Binder edits against a Pseudogymnoascus SAM domain-containing protein

The target is a SAM domain-containing protein from an unclassified Pseudogymnoascus, possibly just one domain of it.

Target sequence: MSTMETLADILHSLGISEYLGSFIAAGFLTWTDLLDITEAELESLDVKRGHRRKLQRRIATERGLPKGTPLVPSPPVADV

Starting binder sequence: SKRKIRKARNLLKEIEKKFKETLDANAKGMMGSNEKYIAKLTFFLDIVNPQIVLLKKMIAKANPEDAKVIKKILKKAKKARKKIKKAKKKAENQ

Predicted starting complex, target first:
């Protein structure tokens, strides 16, 4: 199973293949990279709201979470 | 970061490997159709083109030592793109 084919196939299944190049150019090279994408990053890449919701739901499904689960926020800084 | 350089290098190696396999499959008549061959080459370009954009951005942000490494990867990516474009043009003219 190819890393590039996995990312492309998932975006195709969501009907948002138009964003493949934008994700790659921004450094999201694998599906695993996309699992950590934030709302702000999607907005900066001009991903339309409806497409952001499709991606959000697919990521939640991948993580085994309810489809309404928000995108992963920026990693917290541990306060010790 | 070194992680982003490694990921970029690995993706390019994957493209080069899959392109070579595709050329071999086409030469053996195993692609099913010329249209499937052209579509596969186009898919490689749809990945390598934005990867070249990423590599250029990484060079702009990198320290001189890392920039030298990324420039080598960029040079290889541009050579791969040229070969894929040539193969695609040849296939389109058949």
């Amino acid at each position: 199973m190819s890393t590039m084919e996995t990312l492309a196939d998932i975006l195709h299944s969501l009907g948002i293949s138009e964003y493949l190049g934008s994700f790659i150019a921004a450094g999201f090279l694998t599906w695993t990279d996309l699992l950590d994408i934030t709302e702000a990053e999607l907005e900066s890449l001009d991903v339309k709201r409806g497409h952001r919701r499709k991606l959000q739901r697919r990521i939640a499904t991948e993580r085994g979470l309810p489809k309404g689960t928000p995108l992963v926020p920026s990693p917290p800084v541990a306060d010790v | 970061s070194k992680r982003k350089i490694r990921k970029a290098r690995n993706l390019l190696k994957e493209i080069e490997k899959k392109f070579k396999e595709t050329l071999d499959a086409n030469a053996k008549g195993m692609m099913g159709s010329n249209e499937k061959y052209i579509a596969k080459l186009t898919f490689f370009l749809d990945i390598v083109n934005p990867q070249i954009v990423l590599l250029k951005k990484m060079i702009a942000k990198a320290n001189p030592e890392d920039a030298k490494v990324i420039k080598k990867i960029l040079k290889k990516a541009k050579k791969a793109r040229k070969k894929i474009k040539k193969a695609k043009k040849k296939a389109e003219n058949q």

All structures and outcomes described here are computed predictions, not laboratory measurements.

The first trial puts valine in place of Pro50 in the binder's second helix, and predicted binding is far weaker. Pro50 rests against the target's Gly21, Ile24 and Ala25, whereas the valine variant has no reliable placement on the target. Proline's compact ring may suit this stretch of target helix, where glycine allows a close approach. The starting design remains the template, meaning the best design so far and the basis for the next trial.

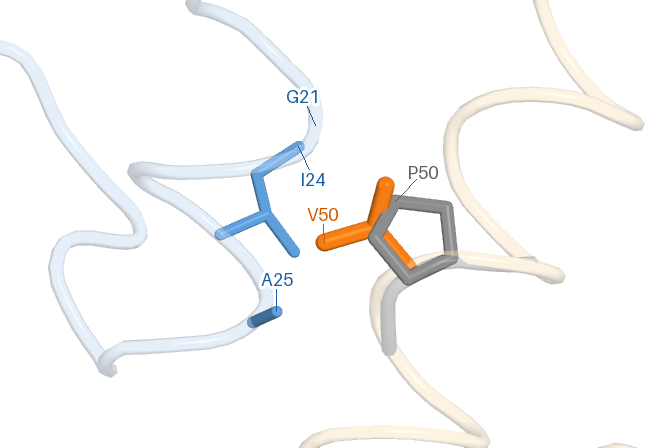
Valine (new side chain, orange) in place of Pro50 (old side chain, gray), overlaid on the template's pose by target Gly21, Ile24 and Ala25 (blue). Throughout, dashed lines are the polar contacts of just the one model drawn; the discussion ignores those that don't recur across predictions.

The next trial combines tyrosine in place of Glu14, in the first helix, with valine in place of Ile47, in the second. Predicted affinity is much lower. In the template, Glu14 hydrogen-bonds to the target's Ser2 and the backbone of Thr3, while Ile47 touches target Met4 and Ile24. The variant has no dependable bound structure, and this trial cannot divide the blame between the edits.

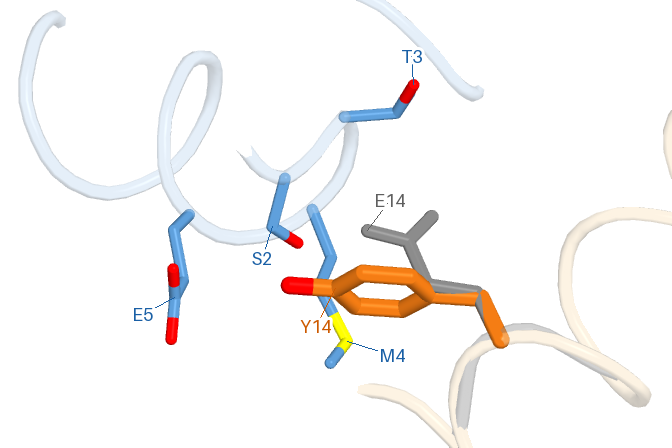
Tyrosine in place of Glu14, overlaid on the template's pose with target Ser2, Thr3, Met4 and Glu5.

Methionine in place of Ala8, together with arginine in place of Glu14, is predicted to weaken binding greatly. Ala8, in the first helix, only grazes the target's Leu29, and Glu14 lies against target Ser2, Thr3 and Met4. One edit adds bulk and the other reverses a charge. Either could be why the binder no longer finds a convincing position.

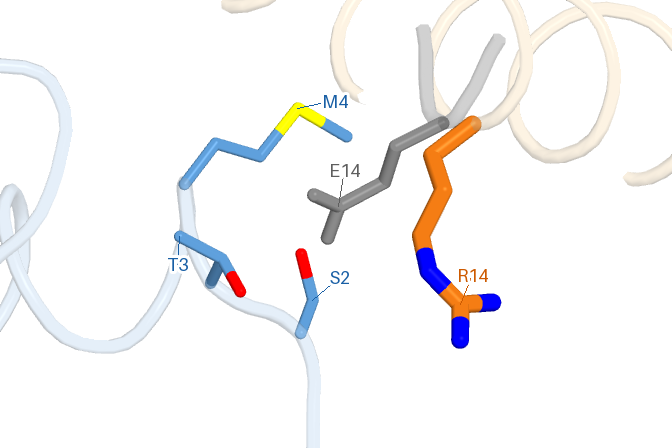
Arginine in place of Glu14, overlaid on the template's pose with target Ser2, Thr3 and Met4.

Histidine in place of Leu54, in the second helix, is predicted to boost binding. Both side chains sit against the target's Ala25, Gly27 and Leu29, where a helix gives way to a loop, so the contacts alone do not explain the gain. A flat, partly polar ring may suit that turn better than leucine does. This variant becomes the template.

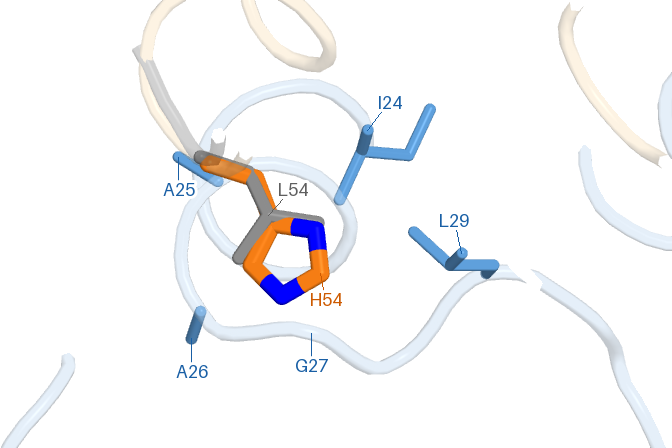
Histidine in place of Leu54, with target Ile24, Ala25, Ala26, Gly27 and Leu29.

With aspartate in place of Lys18, in the first helix, predicted affinity is lower. Aspartate still touches the target's Met4, as lysine does, but brings a negative charge close to target Glu5. The binder's Glu14 also loses its hydrogen bond to target Ser2 and its packing against Met4. A long, positive side chain seems a better match here, and Lys18 stays.

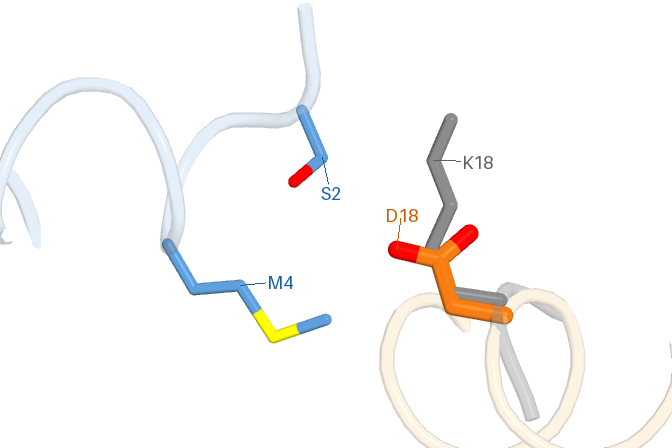
Aspartate in place of Lys18, with target Ser2 and Met4.

Phenylalanine in place of Leu11, paired with arginine in place of Lys40, leaves predicted binding about the same. On the first helix, phenylalanine keeps leucine's contacts with target Met4 and Leu29 and also reaches Ile24. On the second, arginine preserves the salt bridge to target Glu5. Elsewhere, the binder's Glu14, Phe43 and His54 lose their packing against target Thr3, Met4 and Leu29, respectively. Gains and losses may cancel, and the template is unchanged.

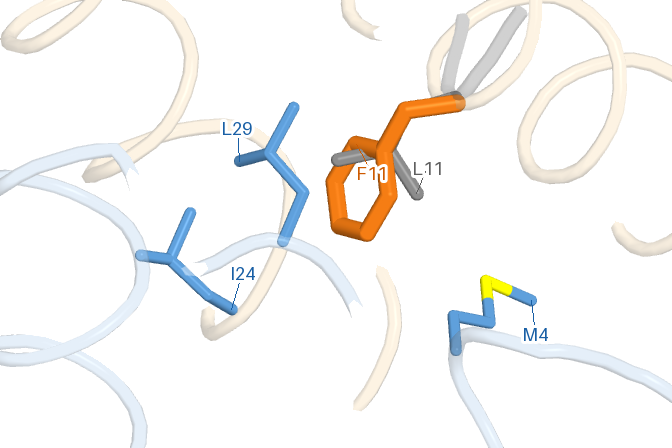
Phenylalanine in place of Leu11, with target Met4, Ile24 and Leu29.

Threonine in place of His54 underperforms badly in silico. Histidine lies across the target's Ala25, Gly27 and Leu29, but with threonine no trustworthy complex emerges. Threonine is shorter than either histidine or leucine and branches right beside the backbone, so it may be unable to cover this patch.

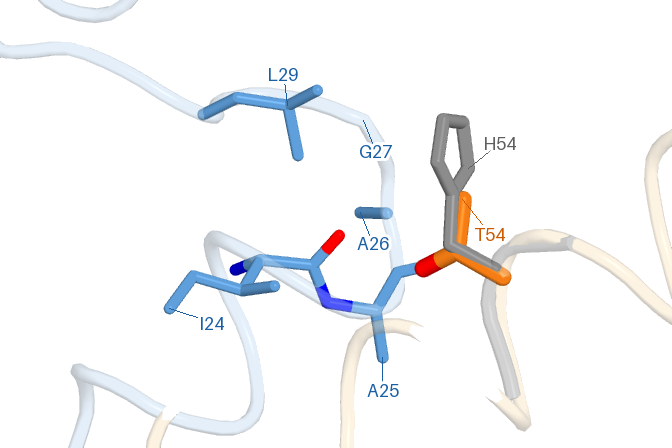
Threonine in place of His54, overlaid on the template's pose near target Ala25, Gly27 and Leu29.

Arginine in place of Pro50 is predicted to diminish binding sharply. Proline's fit against target Gly21, Ile24 and Ala25 gives way to an uncertain placement of the whole binder. A long, charged side chain is probably hard to accommodate here. Since the much smaller valine also fares poorly, proline's particular shape or its effect on the helix may matter more than size.

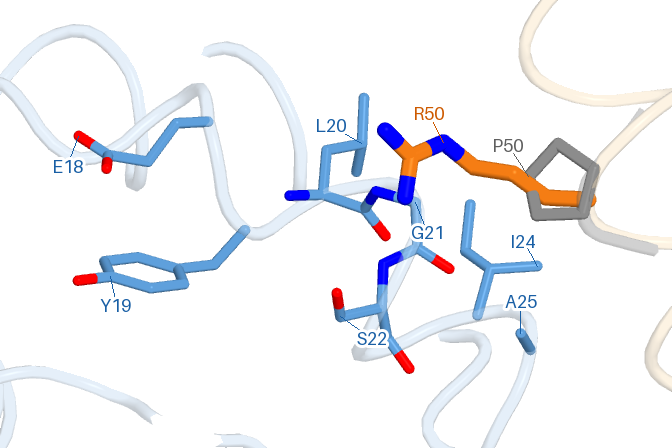
Arginine in place of Pro50, overlaid on the template's pose among target residues including Leu20, Gly21, Ile24 and Ala25.

Glutamine in place of Lys57, further along the second helix, makes little difference to predicted affinity. Lysine donates a hydrogen bond to the backbone of the target's Ala25, while glutamine only brushes that residue. The bond apparently contributes little, as is common where water can compete. The template keeps Lys57.

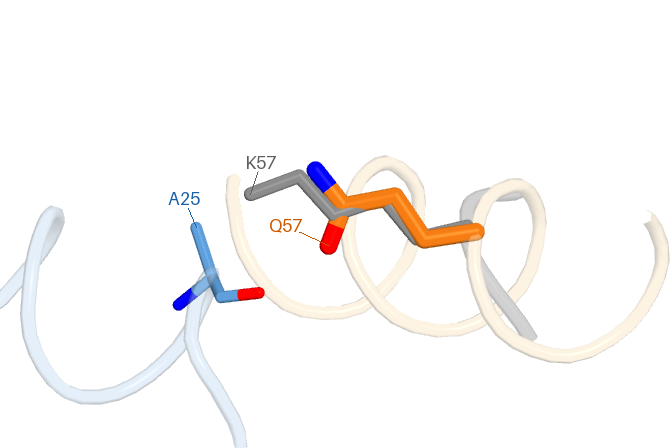
Glutamine in place of Lys57, with target Ala25.

The next trial puts valine in place of Ile47 and leucine in place of His54, and predicted binding is weaker. Valine retains isoleucine's contacts with target Met4 and Ile24 but no longer reaches Leu20. Leucine meets the same target residues as histidine: Ala25, Gly27 and Leu29. Undoing the earlier histidine gain plausibly accounts for some of the drop, though valine's share is unknown. The pair is not carried forward.

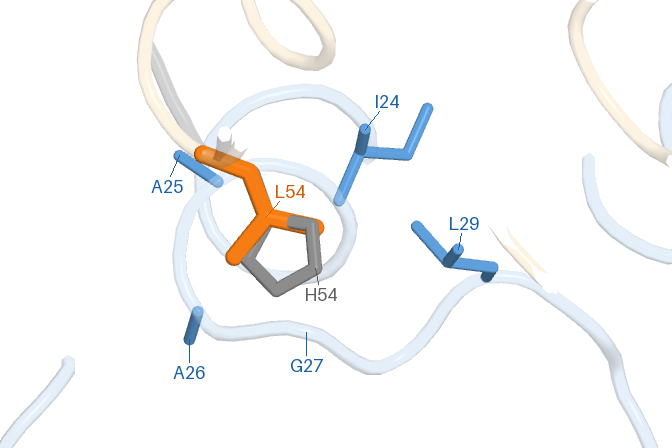
Leucine in place of His54, with target Ile24, Ala25, Ala26, Gly27 and Leu29.

With histidine in place of Lys18, predicted affinity is far lower. Lysine lies against the target's Met4, while the variant's position is too uncertain to assign contacts. Histidine is mostly uncharged, so repulsion from target Glu5 cannot be the whole story at this position. Both histidine and aspartate lack lysine's reach and positive charge, which may be the shared problem.

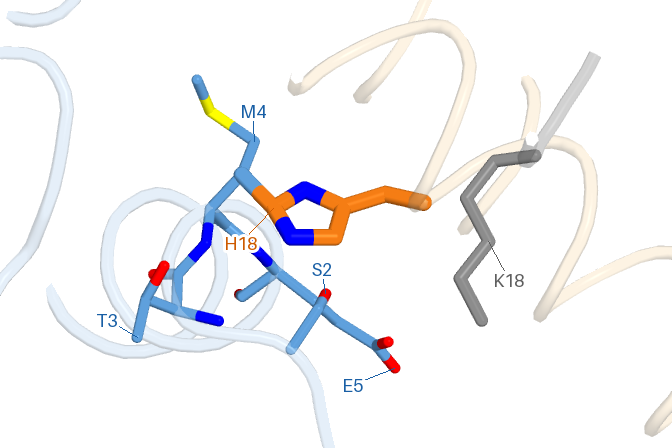
Histidine in place of Lys18, with target Ser2, Thr3, Met4 and Glu5.

Leucine in place of Glu14 is predicted to weaken binding severely. In this template, glutamate hydrogen-bonds to the target's Ser2 and Thr3 and to the backbone of Thr3 and Met4. Leucine's hydrocarbon side chain can form none of these bonds, and the variant has no reliable bound position. Nonpolar bulk seems to be no substitute for those polar interactions.

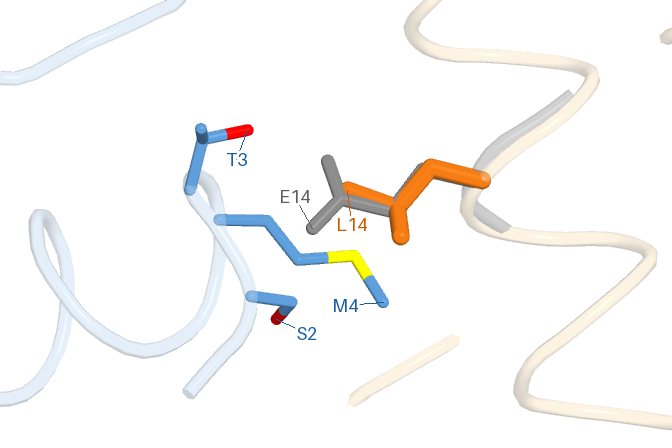
Leucine in place of Glu14, overlaid on the template's pose with target Ser2, Thr3 and Met4.

Phenylalanine in place of Leu11, combined with valine in place of Ile47, outperforms the template in silico. Phenylalanine adds target Ile24 to leucine's contacts with Met4 and Leu29. Valine touches only target Ile24, where isoleucine also reaches Met4 and Leu20. Meanwhile, the binder's Lys18 gains contact with target Ser2, and Glu14 loses its hydrogen bond to that serine.

The larger and smaller side chains approach target Ile24 from different binder helices, so valine may make room for the aromatic ring. Neither edit is tested alone, however, and the credit belongs to the pair. Both join His54 in the new template.

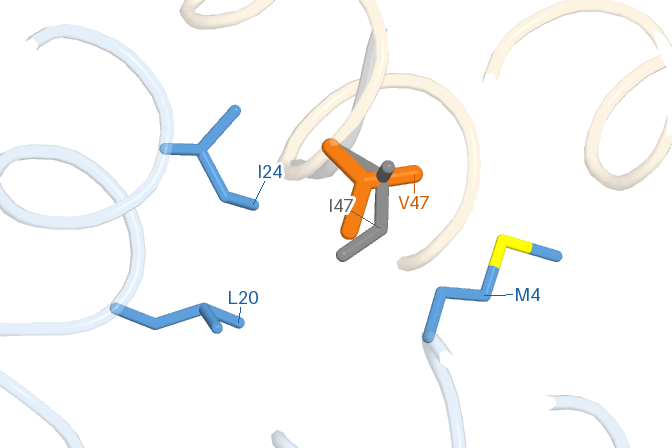
Valine in place of Ile47, with target Met4, Leu20 and Ile24.

With asparagine in place of Glu14, predicted binding is much weaker. Glutamate hydrogen-bonds to the side chain of target Thr3 and the backbone of Thr3 and Met4, while the variant cannot be placed with any certainty. Asparagine can form hydrogen bonds, but it is shorter and neutral, so polarity alone appears insufficient.

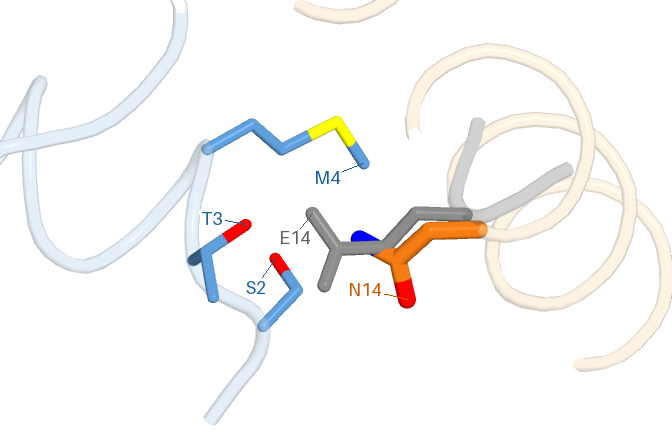
Asparagine in place of Glu14, overlaid on the template's pose with target Ser2, Thr3 and Met4.

Asparagine in place of Pro50 underperforms by a wide margin in silico. It touches the same target residues as proline: Gly21, Ile24 and Ala25. Further away, the binder's Ile15 loses target Met4, its Phe43 trades target Glu5 for Leu20, and its Lys18 gains target Glu5. The local contacts do not explain the loss, but these distant shifts suggest that proline helps set how the binder's helices sit on the target.

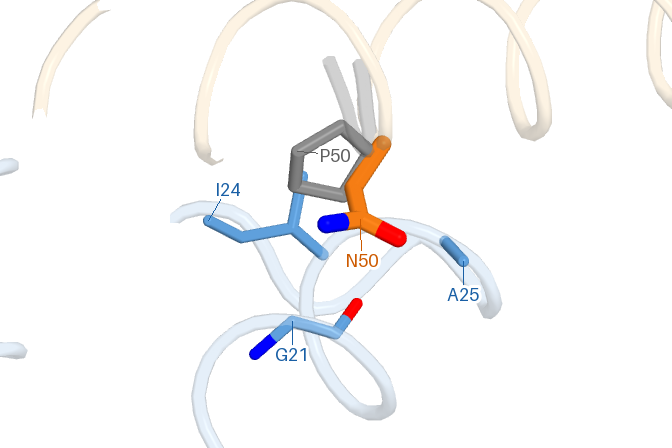
Asparagine in place of Pro50, with target Gly21, Ile24 and Ala25.

Glutamate in place of Asn49 leaves predicted affinity essentially unchanged. Although the position is next to Pro50 in the binder's second helix, neither side chain makes a lasting contact with the target, which probably explains why the added charge is tolerated. The edit is not kept.

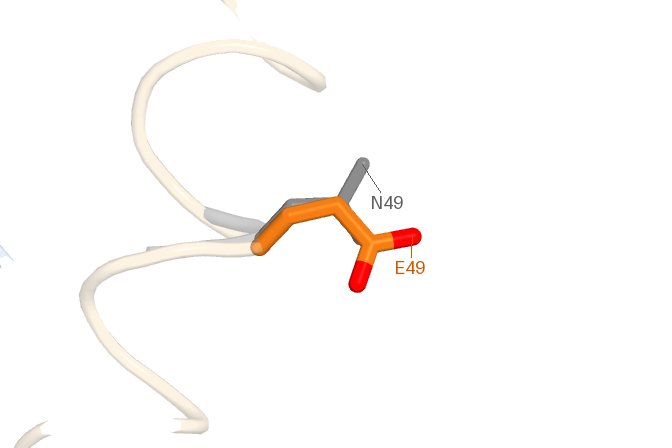
Glutamate in place of Asn49, with no target residue near enough to show.

Tyrosine in place of Phe44, in the second helix, performs about as well as the template in silico. Either ring rests on the target's Met4, although in the variant the binder's His54 loses contact with target Leu29. The extra hydroxyl seems to offer no advantage, and Phe44 stays.

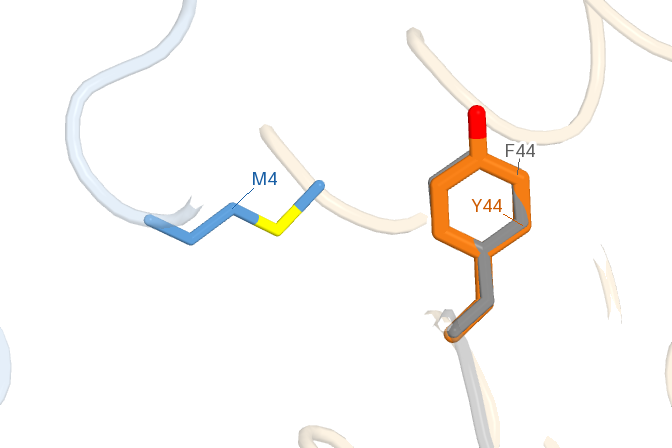
Tyrosine in place of Phe44, with target Met4.

Alanine in place of Lys40 is predicted to diminish binding greatly. Lysine forms a salt bridge with the target's Glu5, which alanine's methyl group cannot do, and no convincing complex is predicted. Arginine keeps that bridge in the earlier paired trial with no overall loss, which suggests that a positive charge within reach of Glu5 is what matters.

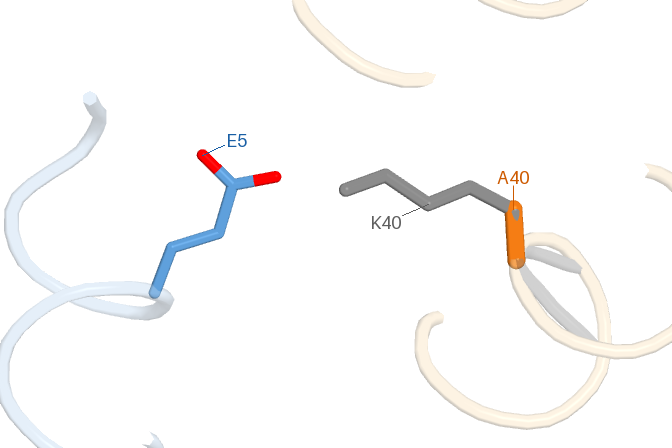
Alanine in place of Lys40, overlaid on the template's pose with target Glu5.

With isoleucine in place of Ala8 and glutamine in place of Glu14, predicted affinity is far lower. The template's Ala8 makes only glancing contact with target Leu29, while Glu14 bonds to target Thr3 and Met4. The variant has no dependable placement. Glutamine has glutamate's length but lacks its negative charge, which generally suits the exposed backbone NH groups at the start of a helix, where these two target residues sit. That reading fits every edit of Glu14, though the bulkier isoleucine may also contribute here.

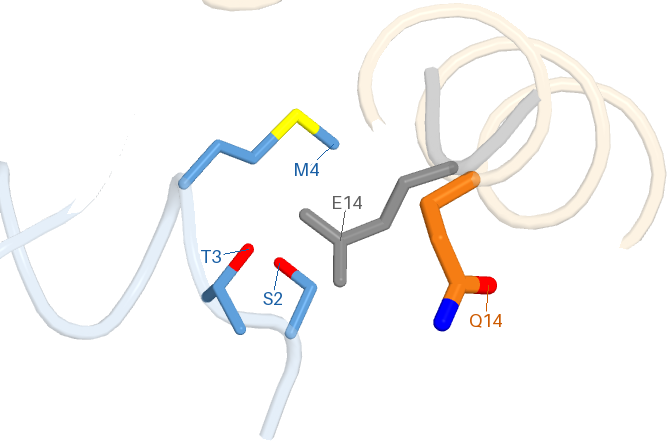
Glutamine in place of Glu14, overlaid on the template's pose with target Ser2, Thr3 and Met4.

The best design in the series carries phenylalanine in place of Leu11, valine in place of Ile47 and histidine in place of Leu54. Its predicted binding is far stronger than that of the starting design, and its interface is modelled with confidence.

Final binder sequence: SKRKIRKARNFLKEIEKKFKETLDANAKGMMGSNEKYIAKLTFFLDVVNPQIVHLKKMIAKANPEDAKVIKKILKKAKKARKKIKKAKKKAENQ

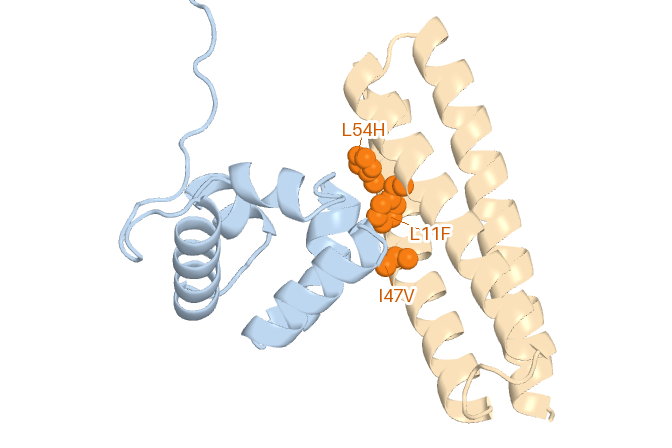
The whole final complex, with the target in pale blue, the binder in pale orange and the side chains that differ from the start as orange spheres.

Against this target, the predictions favor a largely nonpolar binder face supported by well-placed charges. The binder's Phe11, Ile15, Phe43 and Phe44 gather around target Met4, and its Phe11 and Val47, favored as a pair, meet target Ile24. Proline is preferred at binder position 50, against target Gly21, Ile24 and Ala25, with the binder's Val53 alongside. At position 54, histidine is the best of the residues tried against target Ala25, Gly27 and Leu29.

Among the binder's charged residues, the predictions favor glutamate at position 14 to hydrogen-bond with the start of the target helix, lysine at 18 beside target Ser2 and Met4, and a positive side chain at 40 to pair with target Glu5. The binder's Lys7 also forms a salt bridge with target Asp33, though no trial tests it.

The predictions argue against replacing the binder's Glu14 or Pro50, putting aspartate or histidine at 18, trimming Lys40 to alanine, or using threonine at 54. Tyrosine at 44, glutamate at 49 and glutamine at 57 are tolerated but bring no predicted gain.